User: I have a nanobody designed against immunity protein 74 of a polymorphic toxin system from Burkholderiaceae.

Starting design: QLQLVESGGGLVQAGGSMRLSCAASGTFFSPIMGWHRQAPGKQRELVAKIVAILADYDDSVKGRFTISRDNTKNTVYLQMNSLKVEDTAVYYCAAASPGSTRFAYWGQGTQVTVSS

Target: MARAENTHNGFEYSVQTLPKQGIGGADLQIFGFRGFVLIPNDTDAQPAMQIPVQCLEEEGYRRENWALDAAIDEAKAIIDGKRPLKGPTALR

A model of the two together, with the target as the first chain:
Amino acid sequence: MARAENTHNGFEYSVQTLPKQGIGGADLQIFGFRGFVLIPNDTDAQPAMQIPVQCLEEEGYRRENWALDAAIDEAKAIIDGKRPLKGPTALR
Amino acid sequence: QLQLVESGGGLVQAGGSMRLSCAASGTFFSPIMGWHRQAPGKQRELVAKIVAILADYDDSVKGRFTISRDNTKNTVYLQMNSLKVEDTAVYYCAAASPGSTRFAYWGQGTQVTVSS
Repeated sequence: MARAENTHNGFEYSVQTLPKQGIGGADLQIFGFRGFVLIPNDTDAQPAMQIPVQCLEEEGYRRENWALDAAIDEAKAIIDGKRPLKGPTALR
Repeated sequence: QLQLVESGGGLVQAGGSMRLSCAASGTFFSPIMGWHRQAPGKQRELVAKIVAILADYDDSVKGRFTISRDNTKNTVYLQMNSLKVEDTAVYYCAAASPGSTRFAYWGQGTQVTVSS
């Protein structure tokens, strides 16, 4: 499992690779990822929120470093507003 | 030298629609931008904001207003549908500094007047 944690344009992200199985047989290792972008709160009364970072490639990635690079790119795209806007219910 | 310039306000009948635009100068980018409004005699209130890819709305405008962003034009929009007289206000575009959730940059405002 590879991980990356950093900031982009003032937002923190945390992503990690995930093994996937069953595709092409039990001996083939495919990688996906998951993670989140942290939305900082602006008051003590409001908890920080998270935007999920999800691997939408059903086939995954054949190499772990490709999955990690894709996870980082996805987190940055979310932060930069390069994905469809979602309402607060998308965090459920 | 960041400037936010609102446009698109004016007079509209109740039930009508209007789109506000907020152009940001230069190469400015903030993950947090939004629209506030202030009616006569009332406090300024948040109407809608974008935080990264999340759009959030005041309950009084949910389902009627839509915020959006076009990063290629450095512009944020507020589409207002099913307008009510109670939506009459000066509408302000605002942006936070990166790394902050406080709105630090404000436009001059554009008047929206909804007649019955």

How does the design sit on the target?

Reply: All structures and outcomes here are computed predictions, with no experiment behind them. Numbering runs sequentially along each chain, without an antibody scheme.

CDR2 forms the center of the interface. Binder I53 and A55 make backbone hydrogen bonds with target K86, in a loop, while binder I50 through L54 cover a largely hydrophobic patch including target I39, I51, I78, I79 and L85. In CDR1, P31 and I32 rest on target F11, and F29 on target D80. In CDR3, T101 meets target P40 and D42.

User: What does A55L do, in CDR2?

Reply: Binder A55 touches the target only through its backbone bond to K86. The edit is predicted to improve binding, and this mutant becomes the parent sequence, the base for further edits. Leucine keeps the bond and packs against target L85 and K86, and binder I53 also reaches L85. The larger side chain probably covers nonpolar surface that alanine leaves open.

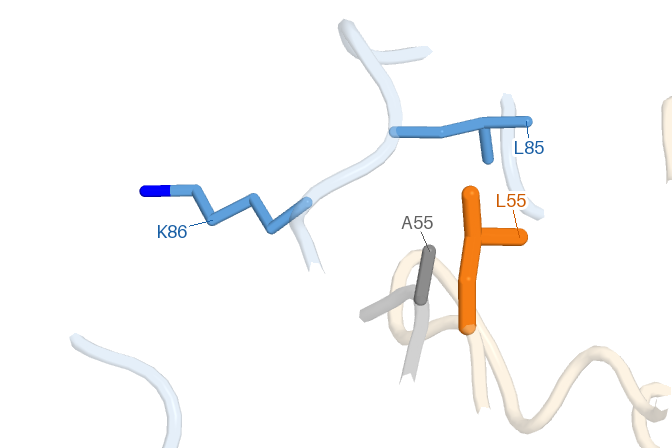
A55L beside target L85 and K86, with the old side chain gray, the new one orange and target residues blue. In every panel, a dashed line is a polar contact in that particular model; some don't hold up in repeat predictions, and the text doesn't count them.

User: What about P31I, in CDR1?

Reply: In the parent sequence, P31 lies against target N9, F11 and I79. The predicted effect is strongly negative. No reliable bound arrangement emerges. Isoleucine is also hydrophobic, so what matters may be the way proline's ring shapes the loop.

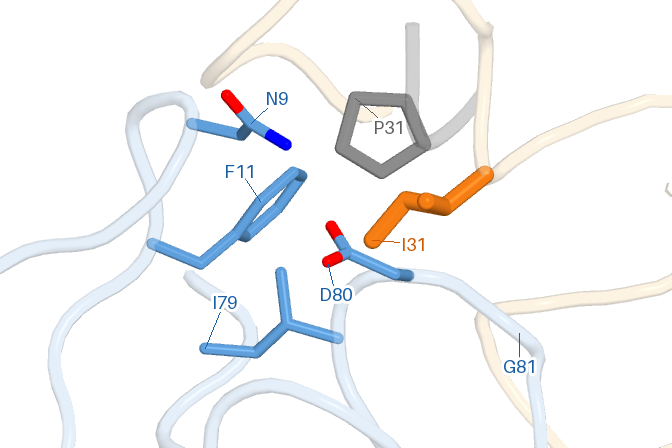
P31I near target N9, F11 and I79.

User: And F29H together with V51I?

Reply: Binder F29 rests on target D80, and binder V51 on target F11 and I39. Predicted binding is reduced. The histidine only grazes target D80 and K82, while the isoleucine keeps I39. Binder R69 gains a hydrogen bond to target G81, but binder A52 and I53 lose some packing. Either a smaller, more polar ring or extra bulk in CDR2 could be responsible.

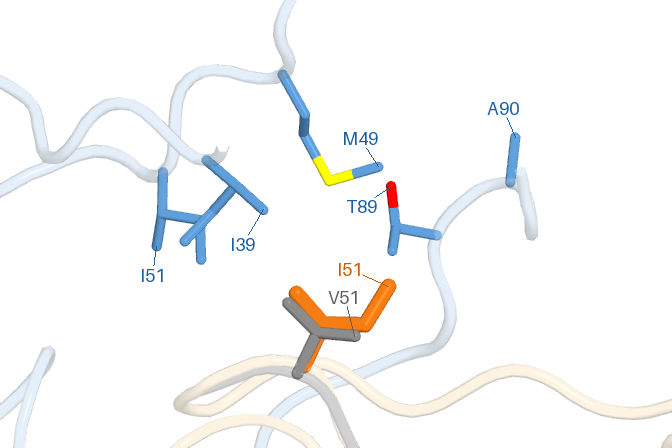
V51I near target I39, M49 and I51, with the old binder laid onto the new pose.

User: How does I53E fare?

Reply: Binder I53 nestles among target I51, I78, G81, R83, L85 and K86. The edit is computed to be unfavorable. Glutamate keeps the backbone bond and adds a salt bridge to target K86, but loses G81, R83 and L85. The charge pair apparently cannot repay the lost packing and the cost of partly burying a carboxylate.

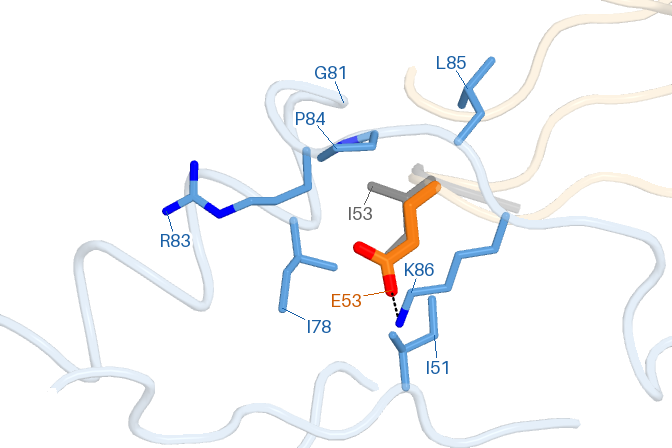
I53E among target I51, I78, R83 and K86.

User: Suppose F29L is paired with P98W, in CDR3.

Reply: Binder F29 contacts target D80, while P98 only brushes target N9 and G10. The pair is predicted to impair binding. Tryptophan settles against target N9, but leucine finds no lasting partner, and binder I53 loses target G81. Losing the aromatic contact or the proline's rigidity may outweigh the gain.

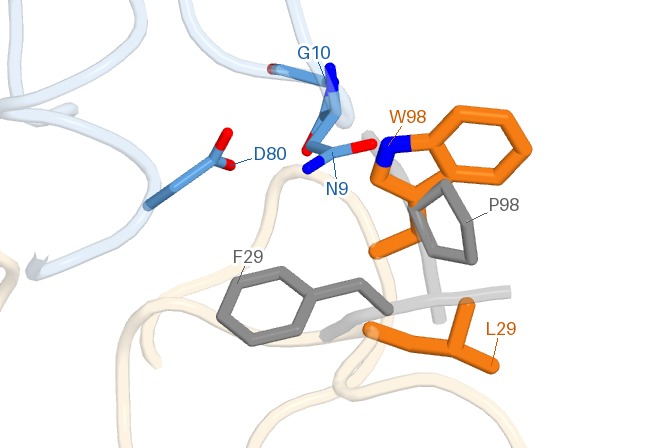
P98W and F29L with target N9, G10 and D80.

User: What happens with P31N and A52W?

Reply: Both binder residues touch target F11 and I79, and P31 also meets N9. Predicted binding is sharply reduced. The mutant cannot be placed with confidence. Tryptophan may crowd the patch and asparagine may relax CDR1, but their effects cannot be separated.

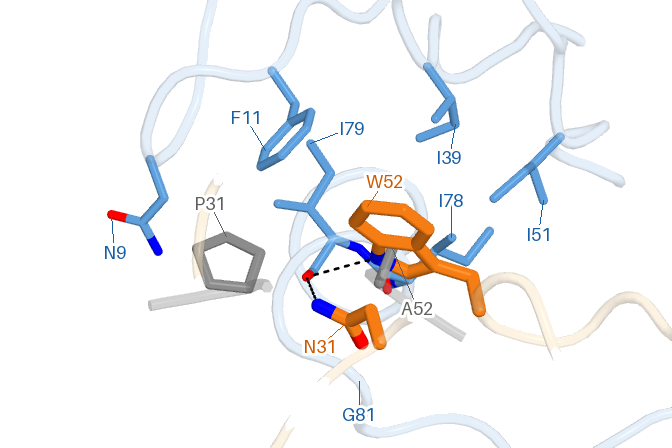
A52W and P31N near target F11, I39 and I79.

User: And L55P with T101V?

Reply: Binder L55 packs against target L85 and K86 and bonds to the K86 backbone, while binder T101 sits on target P40. This combination is computed to be highly unfavorable. Its contacts are too uncertain to read. Proline lacks an amide hydrogen and restricts the backbone, so it plausibly disrupts the pairing with the target loop, although valine may contribute.

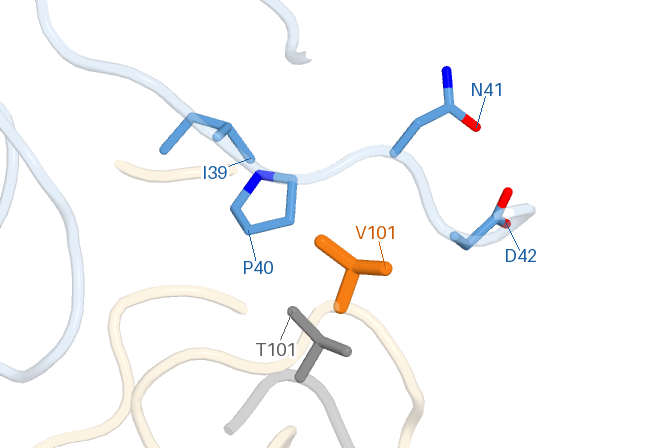
T101V beside target P40, N41 and D42.

User: What about L54Y and D56L, both in CDR2?

Reply: Binder L54 contacts target I51 and L91, and D56 skims target P88. The predicted effect is negative. Tyrosine reaches target M49, I51 and K86, and the new leucine meets L91, while binder I53 loses target L85. These contacts do not clearly explain the result.

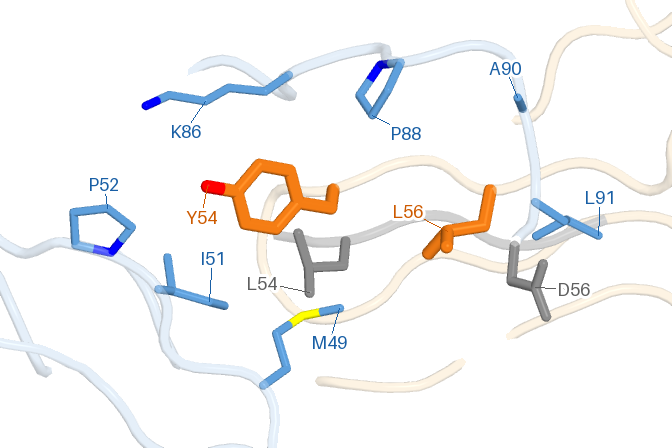
L54Y and D56L with target M49, I51, K86 and L91.

User: What does D56E do alone?

Reply: Binder D56 has only that glancing contact with target P88. Predicted binding is essentially unchanged, and the parent sequence keeps aspartate. Glutamate makes no persistent contact, so the same charge on a longer side chain probably just stays in solvent.

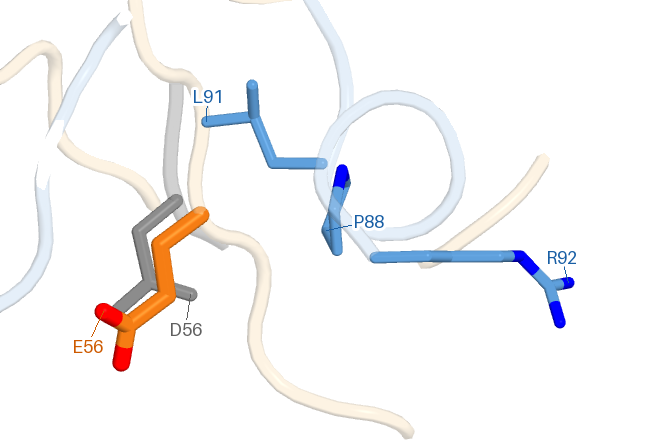
D56E near target P88, L91 and R92.

User: How about I32Q with G99L?

Reply: Binder I32 leans on target F11, and G99, in CDR3, lightly touches target N9 and G10. The edits are predicted to impair binding severely. No dependable complex is modelled. Glutamine may be a poor partner for the aromatic ring, or leucine may not fit where glycine lets the loop turn.

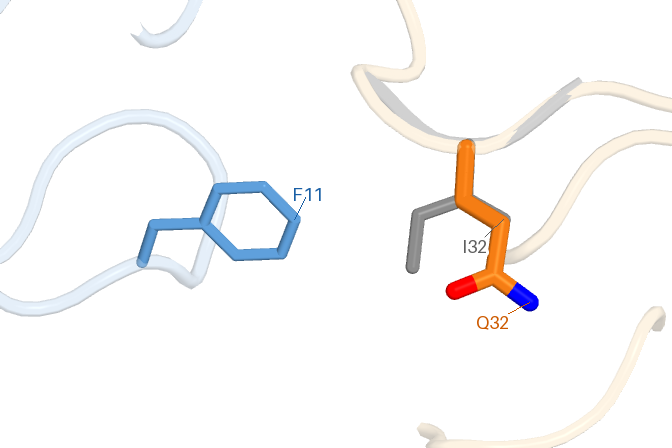
I32Q beside target F11, with the mutant laid onto the earlier design's pose.

User: And L54S with L55I?

Reply: Binder L54 lies against target I51 and L91, and L55 against target L85 and K86. The pair is computed to be unfavorable. Serine merely grazes target K86, while isoleucine keeps the backbone bond and touches L85 and G87. The binder shifts, and its A52 and I53 lose contact with target I79 and I78, respectively. Removing the hydrophobic side chain at 54 is a plausible cause, though it is not isolated.

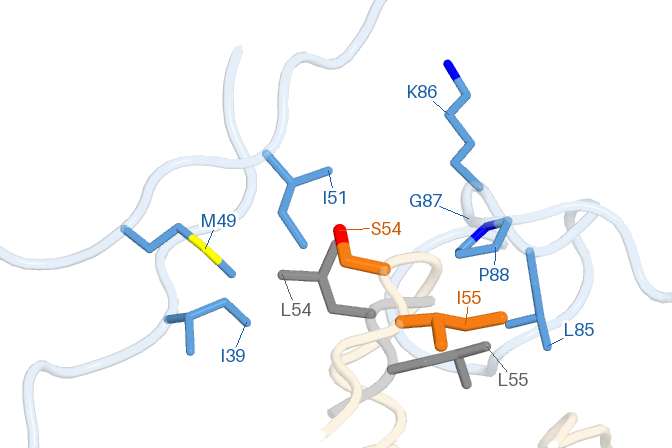
L55I and L54S with target I51, L85, K86 and G87.

User: What does K49L do?

Reply: Binder K49, at the start of CDR2, has no stable contact with the target. Predicted binding is reduced. The mutant's placement is uncertain, and direct contacts offer no explanation. Lysine might help support the binder's own loop structure.

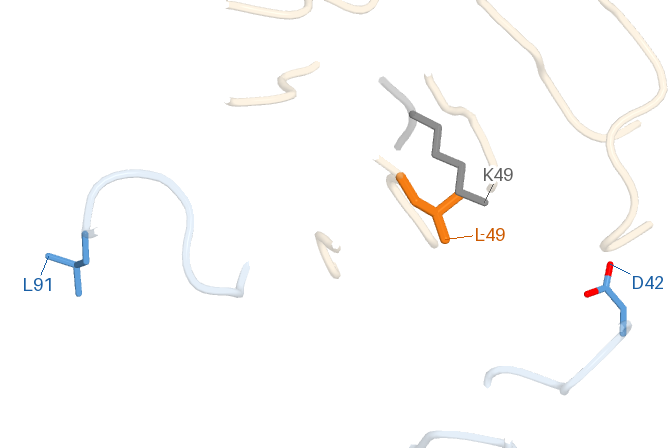
K49L with target D42 and L91.

User: And I53V?

Reply: Binder I53 spans target I51, I78, G81, R83, L85 and K86. The predicted effect is negative. Valine retains the backbone bond and target I78, R83 and K86, but no longer reaches the others. Binder N71 also loses its hydrogen bond to target D80, and binder K62 approaches the like-charged target R92. Taken with I53E, this suggests the site needs both isoleucine's size and its nonpolar character.

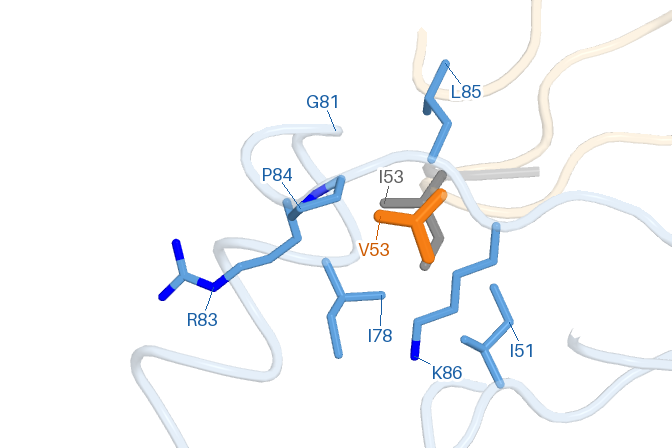
I53V among target I51, I78, R83 and K86.

User: What about Y57V?

Reply: Binder Y57, in CDR2, does not consistently touch the target. The edit is computed to be roughly neutral and is not carried forward. Valine makes no lasting contact either, which fits a position outside the interface.

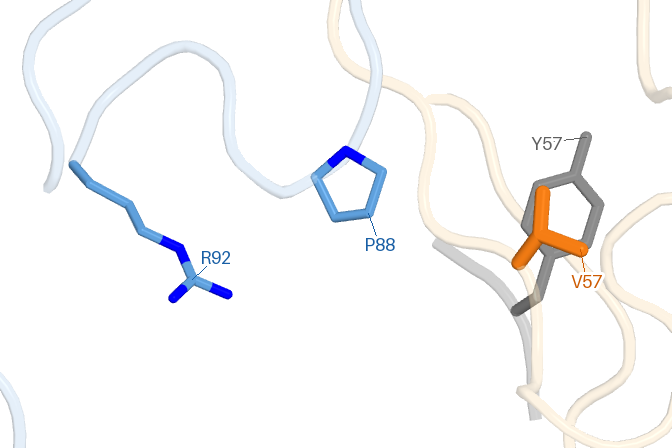
Y57V with target P88 and R92.

User: How does L55V compare with the parent sequence?

Reply: Binder L55 covers target L85 and K86. Predicted binding is about the same, so leucine stays. Valine gives up packing against target K86 but keeps L85 and the backbone bond. Reaching L85 may therefore be the main advantage over alanine.

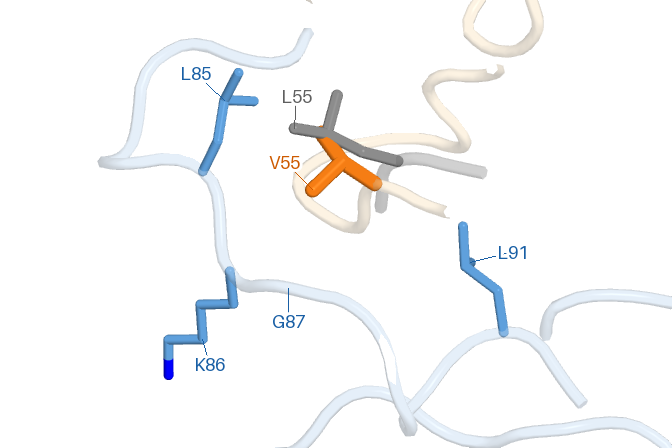
L55V beside target L85, K86 and G87.

User: What happens with A52Y?

Reply: Binder A52 points its methyl group at target F11 and I79. The edit is predicted to impair binding greatly. No convincing pose results. An aromatic ring is probably too large for this space, which would also fit the mutant containing A52W.

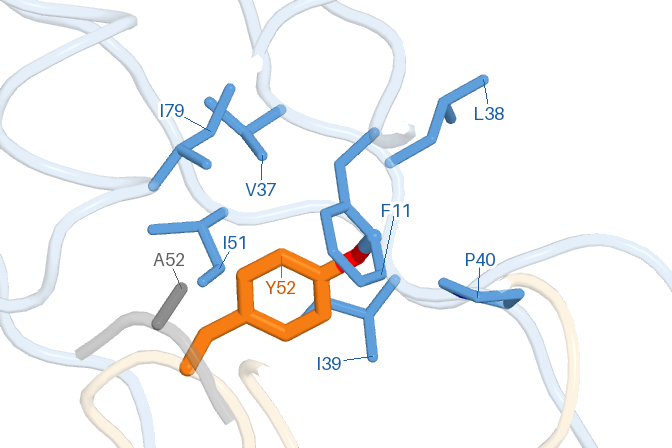
A52Y among target F11, I39, I51 and I79.

User: And I32V with T101G?

Reply: Binder I32 contacts target F11, and T101 contacts target P40. The predicted effect is strongly positive, and both edits join A55L in the parent sequence. Valine only brushes target I39, and glycine skims P40, N41 and D42. The binder shifts, however: F29 gains target G81, V51 gains target M49, and A52 trades target I79 for I51, while I53 lets go of target I78 and G81. The smaller side chains may allow a better overall seating, but neither edit can be credited alone.

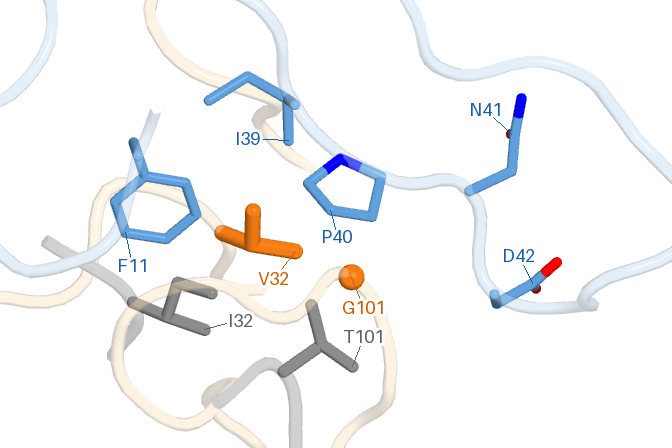
T101G and I32V with target F11, I39, P40 and D42.

User: What does V51W do?

Reply: Binder V51 now sits against I39 and M49, on the target's strands. The edit is computed to be very unfavorable. There is no trustworthy pose to inspect, but tryptophan likely overfills a space suited to valine.

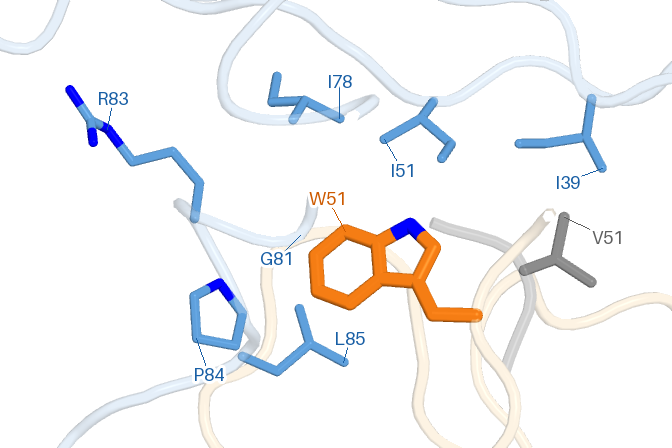
V51W near target I39, I51, I78 and L85.

User: And P31I with I50W?

Reply: Binder P31 rests on target F11, and I50 on target L85. Predicted binding is greatly reduced. Isoleucine touches target F11 and I79, and tryptophan keeps L85, but the framework loses its grip: binder T66 leaves target T89, and binder R69 loses target G81 and its hydrogen bond to R83. P31I is unfavorable alone in an earlier parent sequence, so it may contribute here, and tryptophan's share is unknown.

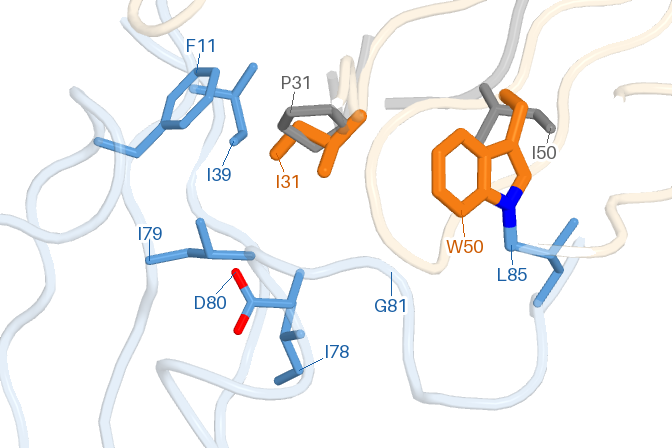
P31I and I50W with target F11, I79 and L85.

User: Which design comes out best overall?

Reply: The one carrying I32V, A55L and T101G, whose predicted binding is much improved over the start.

Its sequence: QLQLVESGGGLVQAGGSMRLSCAASGTFFSPVMGWHRQAPGKQRELVAKIVAILLDYDDSVKGRFTISRDNTKNTVYLQMNSLKVEDTAVYYCAAASPGSGRFAYWGQGTQVTVSS

Its interface is modelled with confidence. Around the CDR2 core, binder G99 makes a backbone hydrogen bond with target N9, and binder R102 bonds to the backbone of target D42 and forms a salt bridge with D44. Framework R69 and N71 bond to the backbone of target R83 and G81, respectively, while other framework residues lie along target T89, A90 and L91.

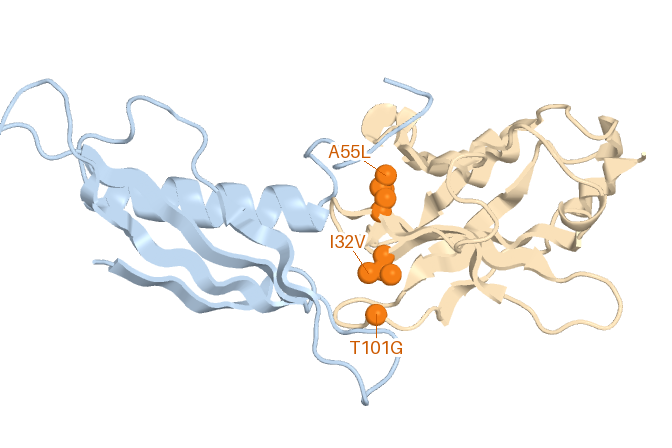
The whole final complex, with the target pale blue, the binder pale orange and side chains that differ from the start as orange spheres.

User: So what does this target want from a binder?

Reply: The predictions favor a hydrophobic CDR2 that pairs its backbone with target K86 and covers target I39, M49, I51 and L85. On the binder, that means compact side chains at 51 and 52, isoleucine at 53, probably leucine at 54, and leucine or valine at 55. They also favor proline at 31 against target F11, and valine at 32 combined with glycine at 101. Keeping F29 looks prudent, although its replacements come only with other edits. Binder positions 56 and 57 tolerate glutamate and valine, respectively, without predicted gain.

The predictions argue against large aromatics at binder 51 or 52, an acidic or shorter side chain at 53, and leucine in place of K49. With less certainty, because the edits are paired, they also disfavor tryptophan at 50, proline at 55, and polar residues at 32 or 54.